A KTSC domain and an antibody, one substitution at a time

The target is a KTSC domain-containing protein from Pseudonocardiaceae, possibly one domain of a longer chain: MLVRRQAVSSTSIASVGYDAGSSTLEVEFRNGHVYQYLEVAKRVYWELMSSESVGAYLNREIRDQHEFRRVR
The starting antibody, heavy and light variable domains, each numbered sequentially from its first residue: VH: EVKLVESGGGLVKPGGSLKLSCAASGFTLSDSFMSWVRQTADKRLEWVASIDNFGVIDYSGSVKGRFTISRDIARNILYLQMSSLRSEDTAMYYCARAKTLKVKLAYWGQGTLVTVSA VL: DVVVTQTPLSLPVSLGDQASISCRSSQSLVTRSGNTFLEWYLQKPGQSPKLLIYKVSNRYSGVPDRFSGSGSGTDFTLKISRVEAEDLGVYYCFQTTVDPDTFGGGTKLEIK

Computed backbone of the complex, before any changes:
Amino acid sequence: MLVRRQAVSSTSIASVGYDAGSSTLEVEFRNGHVYQYLEVAKRVYWELMSSESVGAYLNREIRDQHEFRRVR
Amino acid sequence: EVKLVESGGGLVKPGGSLKLSCAASGFTLSDSFMSWVRQTADKRLEWVASIDNFGVIDYSGSVKGRFTISRDIARNILYLQMSSLRSEDTAMYYCARAKTLKVKLAYWGQGTLVTVSA
Amino acid sequence: DVVVTQTPLSLPVSLGDQASISCRSSQSLVTRSGNTFLEWYLQKPGQSPKLLIYKVSNRYSGVPDRFSGSGSGTDFTLKISRVEAEDLGVYYCFQTTVDPDTFGGGTKLEIK
């Protein structure tokens, strides 16, 4: 677990957090699973958080572009 | 109206420490993306550090490990704790507030001067 | 780090002239989503910098329409169609597309 996550309005994602020092994005899904995506640039995190659909952005721009690990 | 007032600058010897303050009014720091930016005597500008409304912090490589950005939400003050100061840290230090994440440096204070000299 | 190079370093003008300032980055400033975060600032003597243009070409609130920004990829331009005395000072471009955020070196707009 990295940093505090912020709740988001999404059908699939419950919360998102980001650590700039490690360039790691942490995503809690509504099914209770928590994933960390590695080498995520700060600008990508900001685009995710400012997107009209956090879930769609994650699937399109992040999930297949970054190594990840499940942490819960 | 948004207002930012920096203070705490002064003369310090190399290796020394100094804590800068940025008193904010017209908005709440807890809702804001805040930055420190410095300007050297040759007028070059350099981003130094930022903190967003969720507490996500980032530092330039030139200050990482030596400077700490922080904030006192109750007093609405942004800080920059500077340690292990070097002559190249001599600059006018500004705090700045984003209007949006797409416009990071929309509001600037007047700056506070830090001089690092033997 | 992305290096942002401004030219010219000094731009002497007469009032009423058109002025053009160039900003070139060492790598593309286009995000995965197709956005470009390139800004222009003016610092008048004795003042802090003030925002003029954001996202390449959008004038910030209260900025006169004689200021315009353009460009894409790595090459960007700020134009001033008719220079006024209040426009004198140092202009900076600033990119926030690629970490870390970096400024250009500045262009001083001054009277001949």
Everything said here about structure or binding comes from a structure prediction model; none of it has been measured in a laboratory.

Round 1 makes two substitutions in the starting design, heavy I57->T in CDR-H2 and light S33->R in CDR-L1. The pair scores level with the baseline, which stays as it is. Heavy position 57 grazes target A20 before and after. Light S33 hydrogen-bonds to target E47, whereas R33 forms a salt bridge with target E61, as suits a positive side chain near an acid. Elsewhere light T31 loses its hydrogen bond to E47 and light D99 loses its packing against K42, so gains and losses may roughly cancel.

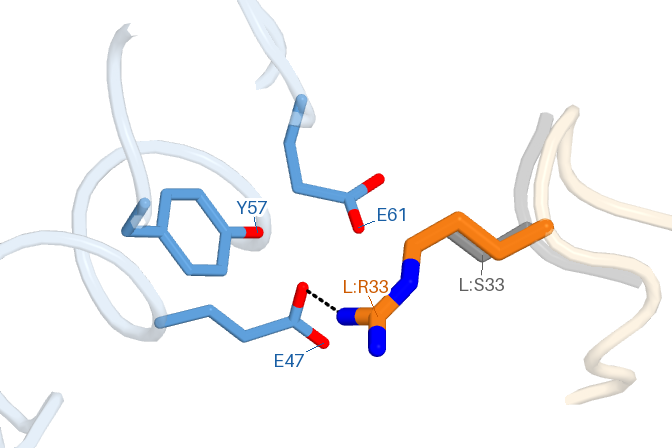
Light S33->R near target E47, Y57 and E61, with the old side chain gray, the new one orange, the target's residues blue, and the old binder laid onto the new pose. Here and below, any dashes link polar atoms that lie close in one sampled model; the text follows the consensus of the predictions, so the two can differ.

Round 2 tries light D99->N, in CDR-L3. It scores below the baseline and is dropped. In the baseline, the D99 side chain hydrogen-bonds to the backbone of target K42 and packs against that lysine. The model gives no reliable placement for N99, so its contacts can't be read. Asparagine is close to aspartate in size but has no charge, and the likely cost is the lost negative charge beside a lysine.

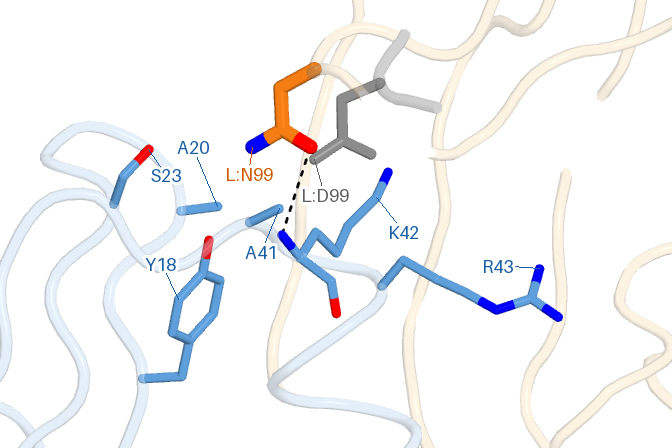
Light D99->N, drawn with target A41, K42 and R43 among its neighbors.

Round 3 tries heavy V103->L, in CDR-H3. It scores above the baseline and becomes the new one. V103 has no steady contact with the target, and L103 only grazes target R43. The clearer changes lie nearby: light D101 gains a salt bridge with target K42, light N35 gains a hydrogen bond to E47, and heavy K104 no longer crowds the like-charged K42 and R43. Light S33 gives up its bond to E47. Better-matched charge around the loop may explain the gain.

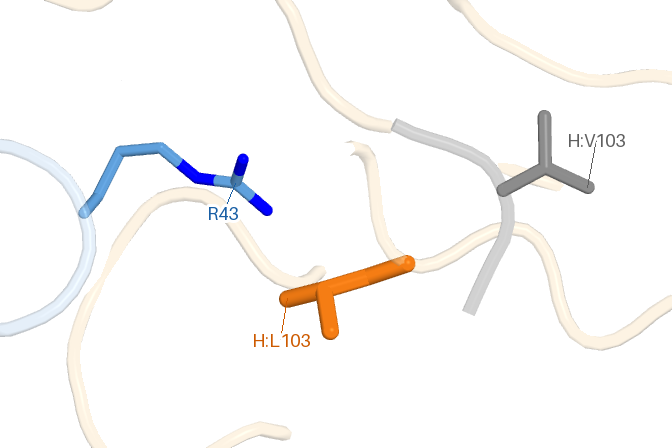
Heavy V103->L beside target R43.

Round 4 tries light F37->I, in CDR-L1. It is expected to hurt badly, and the baseline stands. F37 packs against target R43, while I37 has no dependable modelled position. Isoleucine is also greasy but has no aromatic ring, so the ring itself may be what matters beside this arginine.

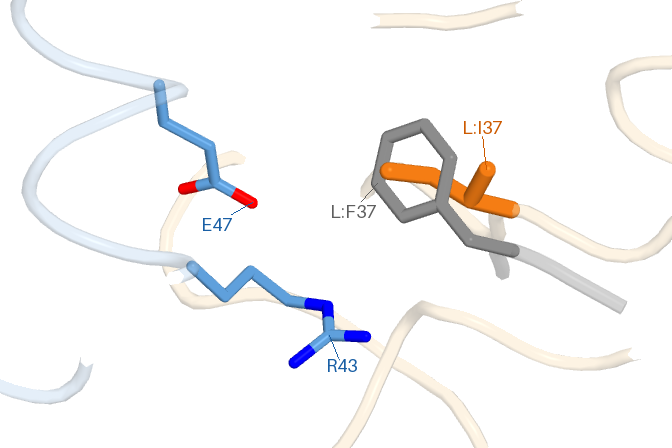
Light F37->I, drawn with target R43 and E47.

Round 5 joins heavy F54->E, in CDR-H2, + light S33->K, in CDR-L1. The pair scores far below the baseline and is not kept. Heavy F54 packs against target Q6 and M49 and makes a backbone hydrogen bond to Q6; light S33 only brushes target E47 and Y57. Neither new side chain is placed with confidence. A charged glutamate is a poor match for the surface of M49, but the pair can't show which substitution does the damage.

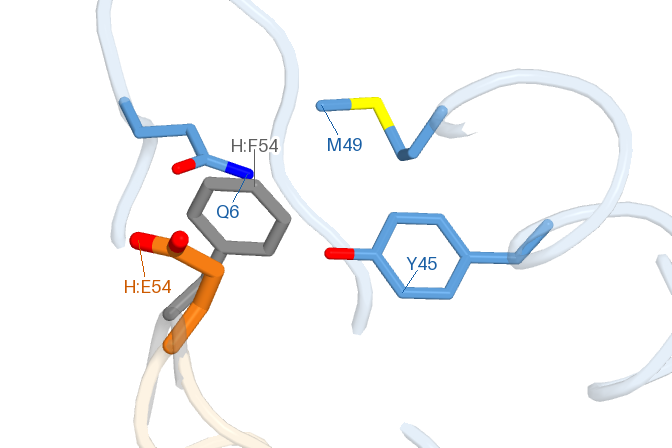
Heavy F54->E, drawn with target Q6, Y45 and M49.

Round 6 tries heavy D58->N, also in CDR-H2. It scores far below the baseline, which is unchanged. D58 forms a salt bridge with target K42 and packs against A20 and K42. N58 can't be placed reliably. The swap removes the charge and little else, so the salt bridge is probably what the design misses.

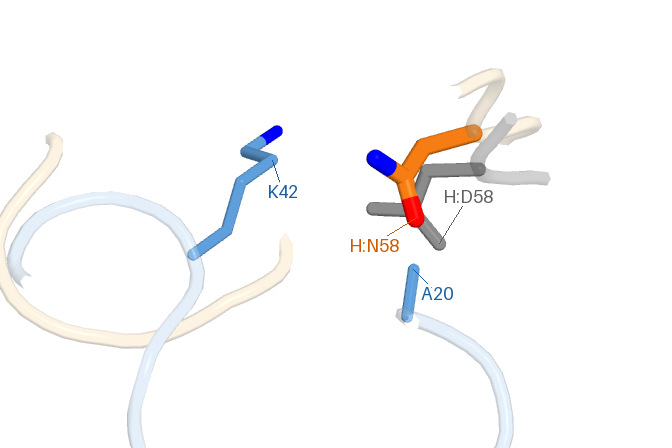
Heavy D58->N, drawn with target A20 and K42.

Round 7 tries heavy F33->M, in CDR-H1. It is expected to hurt, and the baseline holds. Both F33 and M33 pack against target W46, so the direct contact survives in kind. Around it, light T31 loses its packing on E47, light R32 loses a hydrogen bond to the backbone of E61, and heavy K104 again sits near the like-charged K42. An aromatic ring may simply suit the tryptophan better than methionine's flexible chain.

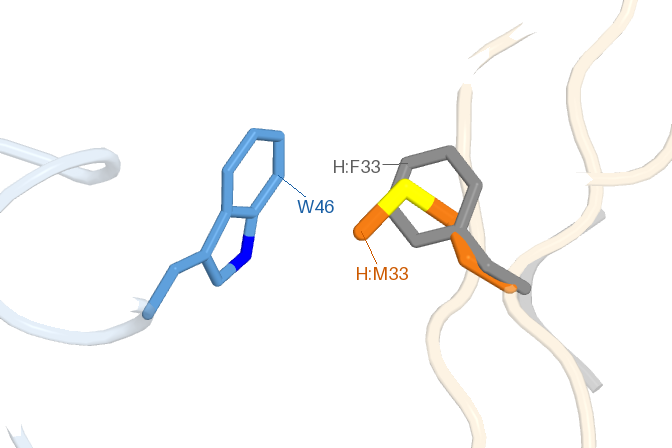
Heavy F33->M against target W46.

Round 8 combines heavy F54->E + heavy L101->P, the second in CDR-H3. The result scores far below the baseline and is discarded. F54 has the Q6 and M49 contacts already described, and L101 packs against target W46 and M49. Neither replacement has a trustworthy pose. Both give up greasy surface, but the blame can't be divided between them.

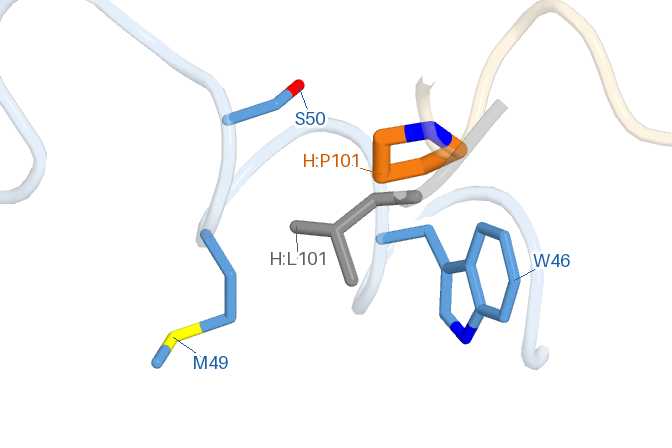
Heavy L101->P, drawn with target W46, M49 and S50.

Round 9 combines heavy F33->W, in CDR-H1, + heavy D52->E, in CDR-H2. It scores below the baseline, so nothing changes. F33 packs against target W46; D52 also packs there and hydrogen-bonds to target Y45. Neither new side chain is confidently placed. Both are larger than what they replace, and the site may lack room for them, though the pair can't say which one matters.

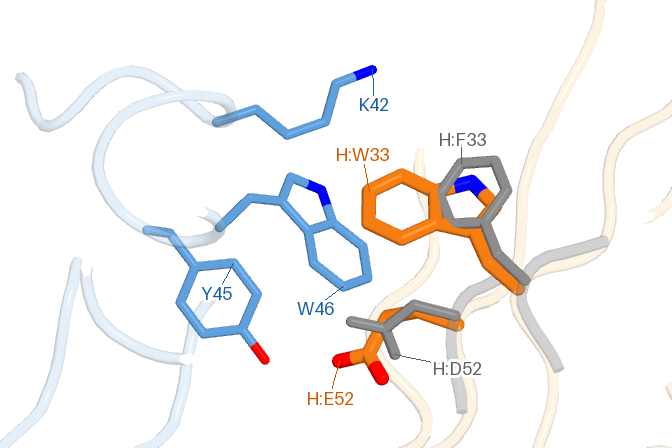
Heavy F33->W and D52->E near target K42, Y45 and W46, with the variant laid onto the earlier design's pose.

Round 10 returns to CDR-L3 with light D99->M. It scores far below the baseline and is rejected. D99 again supplies a side-chain hydrogen bond to the backbone of target K42 and packing on that residue, and M99 has no reliable pose. Methionine offers neither the charge nor a comparable hydrogen bond, which fits a large predicted loss.

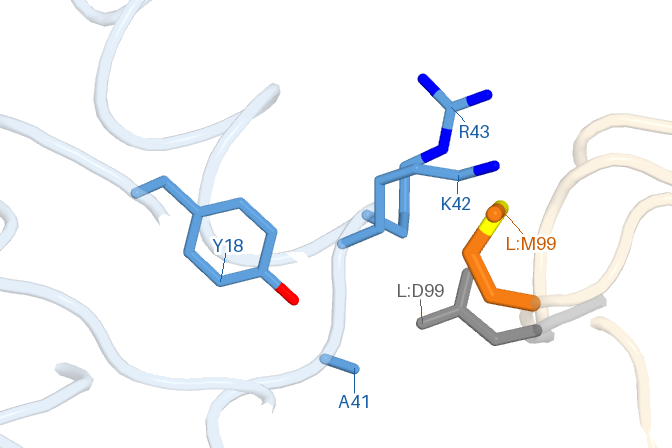
Light D99->M near target A41, K42 and R43, with the variant laid onto the earlier design's pose.

Round 11 combines light F37->D + light D99->G. It is expected to hurt badly, and the baseline remains. The pair removes the ring packed on target R43 and the acid bonded to K42, and neither replacement is placed with confidence. An aspartate near R43 might have seemed attractive on charge alone, but this pair can't test that idea separately.

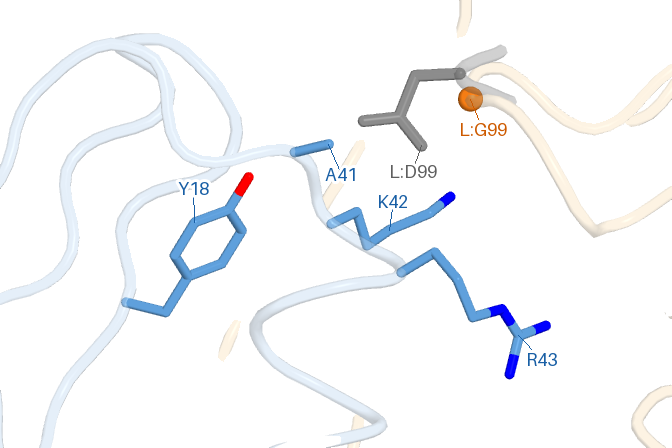
Light D99->G near target A41, K42 and R43, with the variant laid onto the earlier design's pose.

Round 12 tries light F37->Y. It scores above the baseline and replaces it. F37 packs against target R43; Y37 keeps that packing, adds packing on E47 and hydrogen-bonds to E47. Light S33 also regains a hydrogen bond to E47. Tyrosine keeps the ring and adds a polar hydroxyl, which probably accounts for the gain.

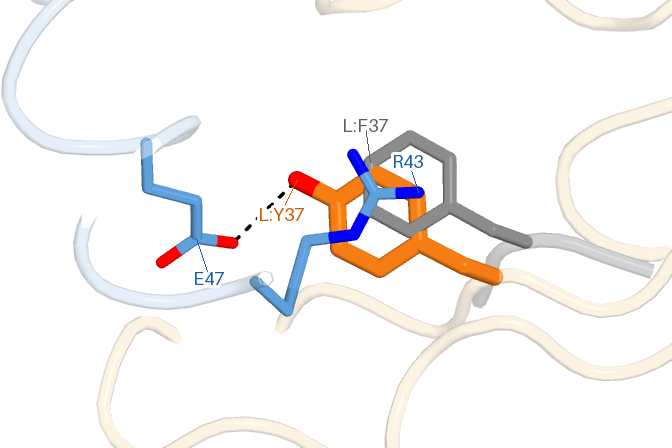
Light F37->Y with target R43 and E47.

Round 13 combines heavy F54->Q, in CDR-H2, + heavy A98->I, in CDR-H3. The pair scores above the baseline and is carried forward. Q54 gives up the packing on target M49 but keeps its Q6 contacts and gains a hydrogen bond to Y45. A98 has no steady contact, while I98 packs against W46. The whole pose shifts: light R32 gains a salt bridge with target E39, while heavy L101 loses W46 and light T31 loses E47. Added greasy contact at W46 is a plausible help, but the two substitutions aren't separated.

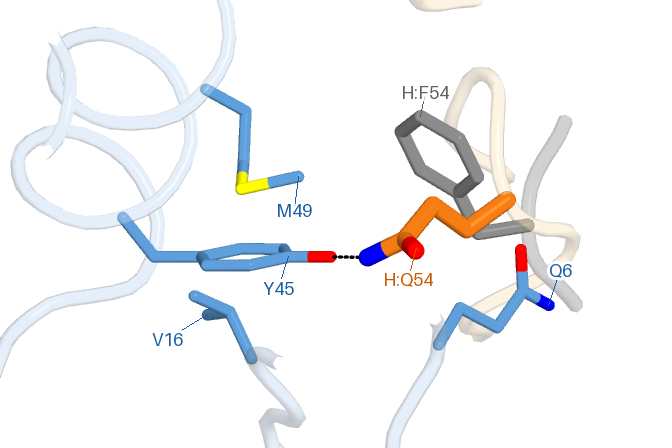
Heavy F54->Q, drawn with target Q6, V16, Y45 and M49.

Round 14 combines light S33->H + light T96->W, in CDR-L1 and CDR-L3. It scores far below the baseline and is dropped. H33 keeps the hydrogen bond and packing that S33 has with target E61. W96 still packs on R43 and adds W46, but loses T96's hydrogen bond to R43. Heavy D52's bond to Y45 and light R32's salt bridge with E39 disappear too. Bulky tryptophan may disturb its surroundings, though the contacts alone don't fully explain so large a drop.

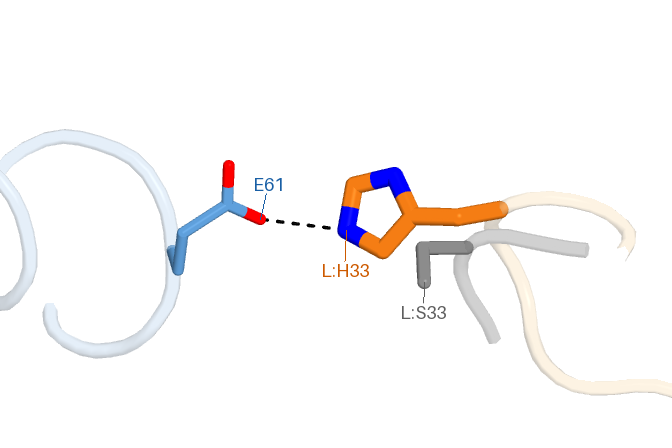
Light S33->H beside target E61, with the old binder laid onto the new pose.

Round 15 combines heavy Q54->N + heavy L101->D, in CDR-H2 and CDR-H3. It scores above the baseline and takes its place. N54 still packs on target Q6 but loses Q54's hydrogen bonds to Q6 and Y45. L101 packs on S50, whereas D101 has no steady contact. On contacts alone this looks like a loss, so the reason for the gain stays open.

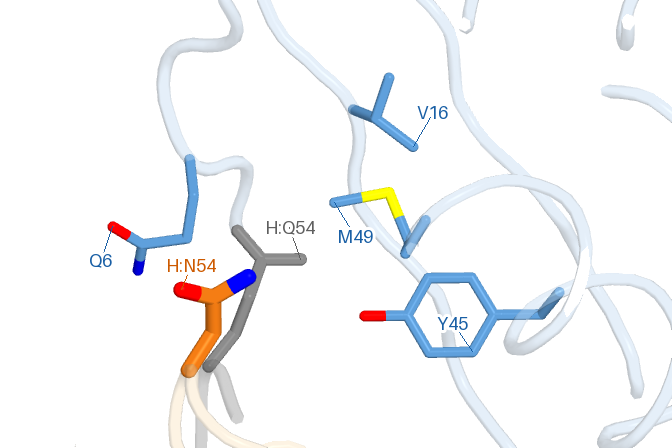
Heavy Q54->N, drawn with target Q6, V16, Y45 and M49.

The round 15 design is the overall best, predicted to be far better than the start. It carries heavy F54->N, A98->I, L101->D and V103->L, and light F37->Y: VH: EVKLVESGGGLVKPGGSLKLSCAASGFTLSDSFMSWVRQTADKRLEWVASIDNNGVIDYSGSVKGRFTISRDIARNILYLQMSSLRSEDTAMYYCARIKTDKLKLAYWGQGTLVTVSA VL: DVVVTQTPLSLPVSLGDQASISCRSSQSLVTRSGNTYLEWYLQKPGQSPKLLIYKVSNRYSGVPDRFSGSGSGTDFTLKISRVEAEDLGVYYCFQTTVDPDTFGGGTKLEIK

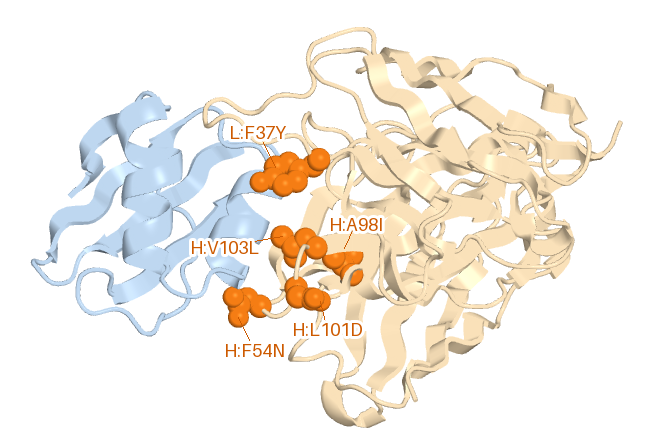
The whole final complex, with the target pale blue, the binder pale orange, and the side chains that differ from the start shown as orange spheres.

What this target wants, as far as the predictions go, is acid for its lysine and greasy or aromatic surface for its tryptophan. Around target K42, they favor keeping heavy D58 and light D99 as aspartates: losing the charge at either one alone is costly. Light D101 also pairs with K42 in the final model. Around target W46, they favor phenylalanine at heavy 33, since methionine scores lower, while tryptophan was tried only alongside D52->E. Heavy I98 and L103 add greasy packing there. At light 37 the ring matters, and tyrosine's hydroxyl adds a bond to target E47; isoleucine is a poor substitute.

Other lessons are looser. Heavy 54 accepts polar glutamine or asparagine next to target Q6 in the better designs, while glutamate appears only in pairs that fare badly. Light S33 is best left as serine, because no replacement there has come out ahead, though none was tested alone. Light T96 is safest as threonine, with its hydrogen bond to R43. The general cautions are to avoid removing acids that face K42, and to be wary of placing extra positive charge near K42 and R43.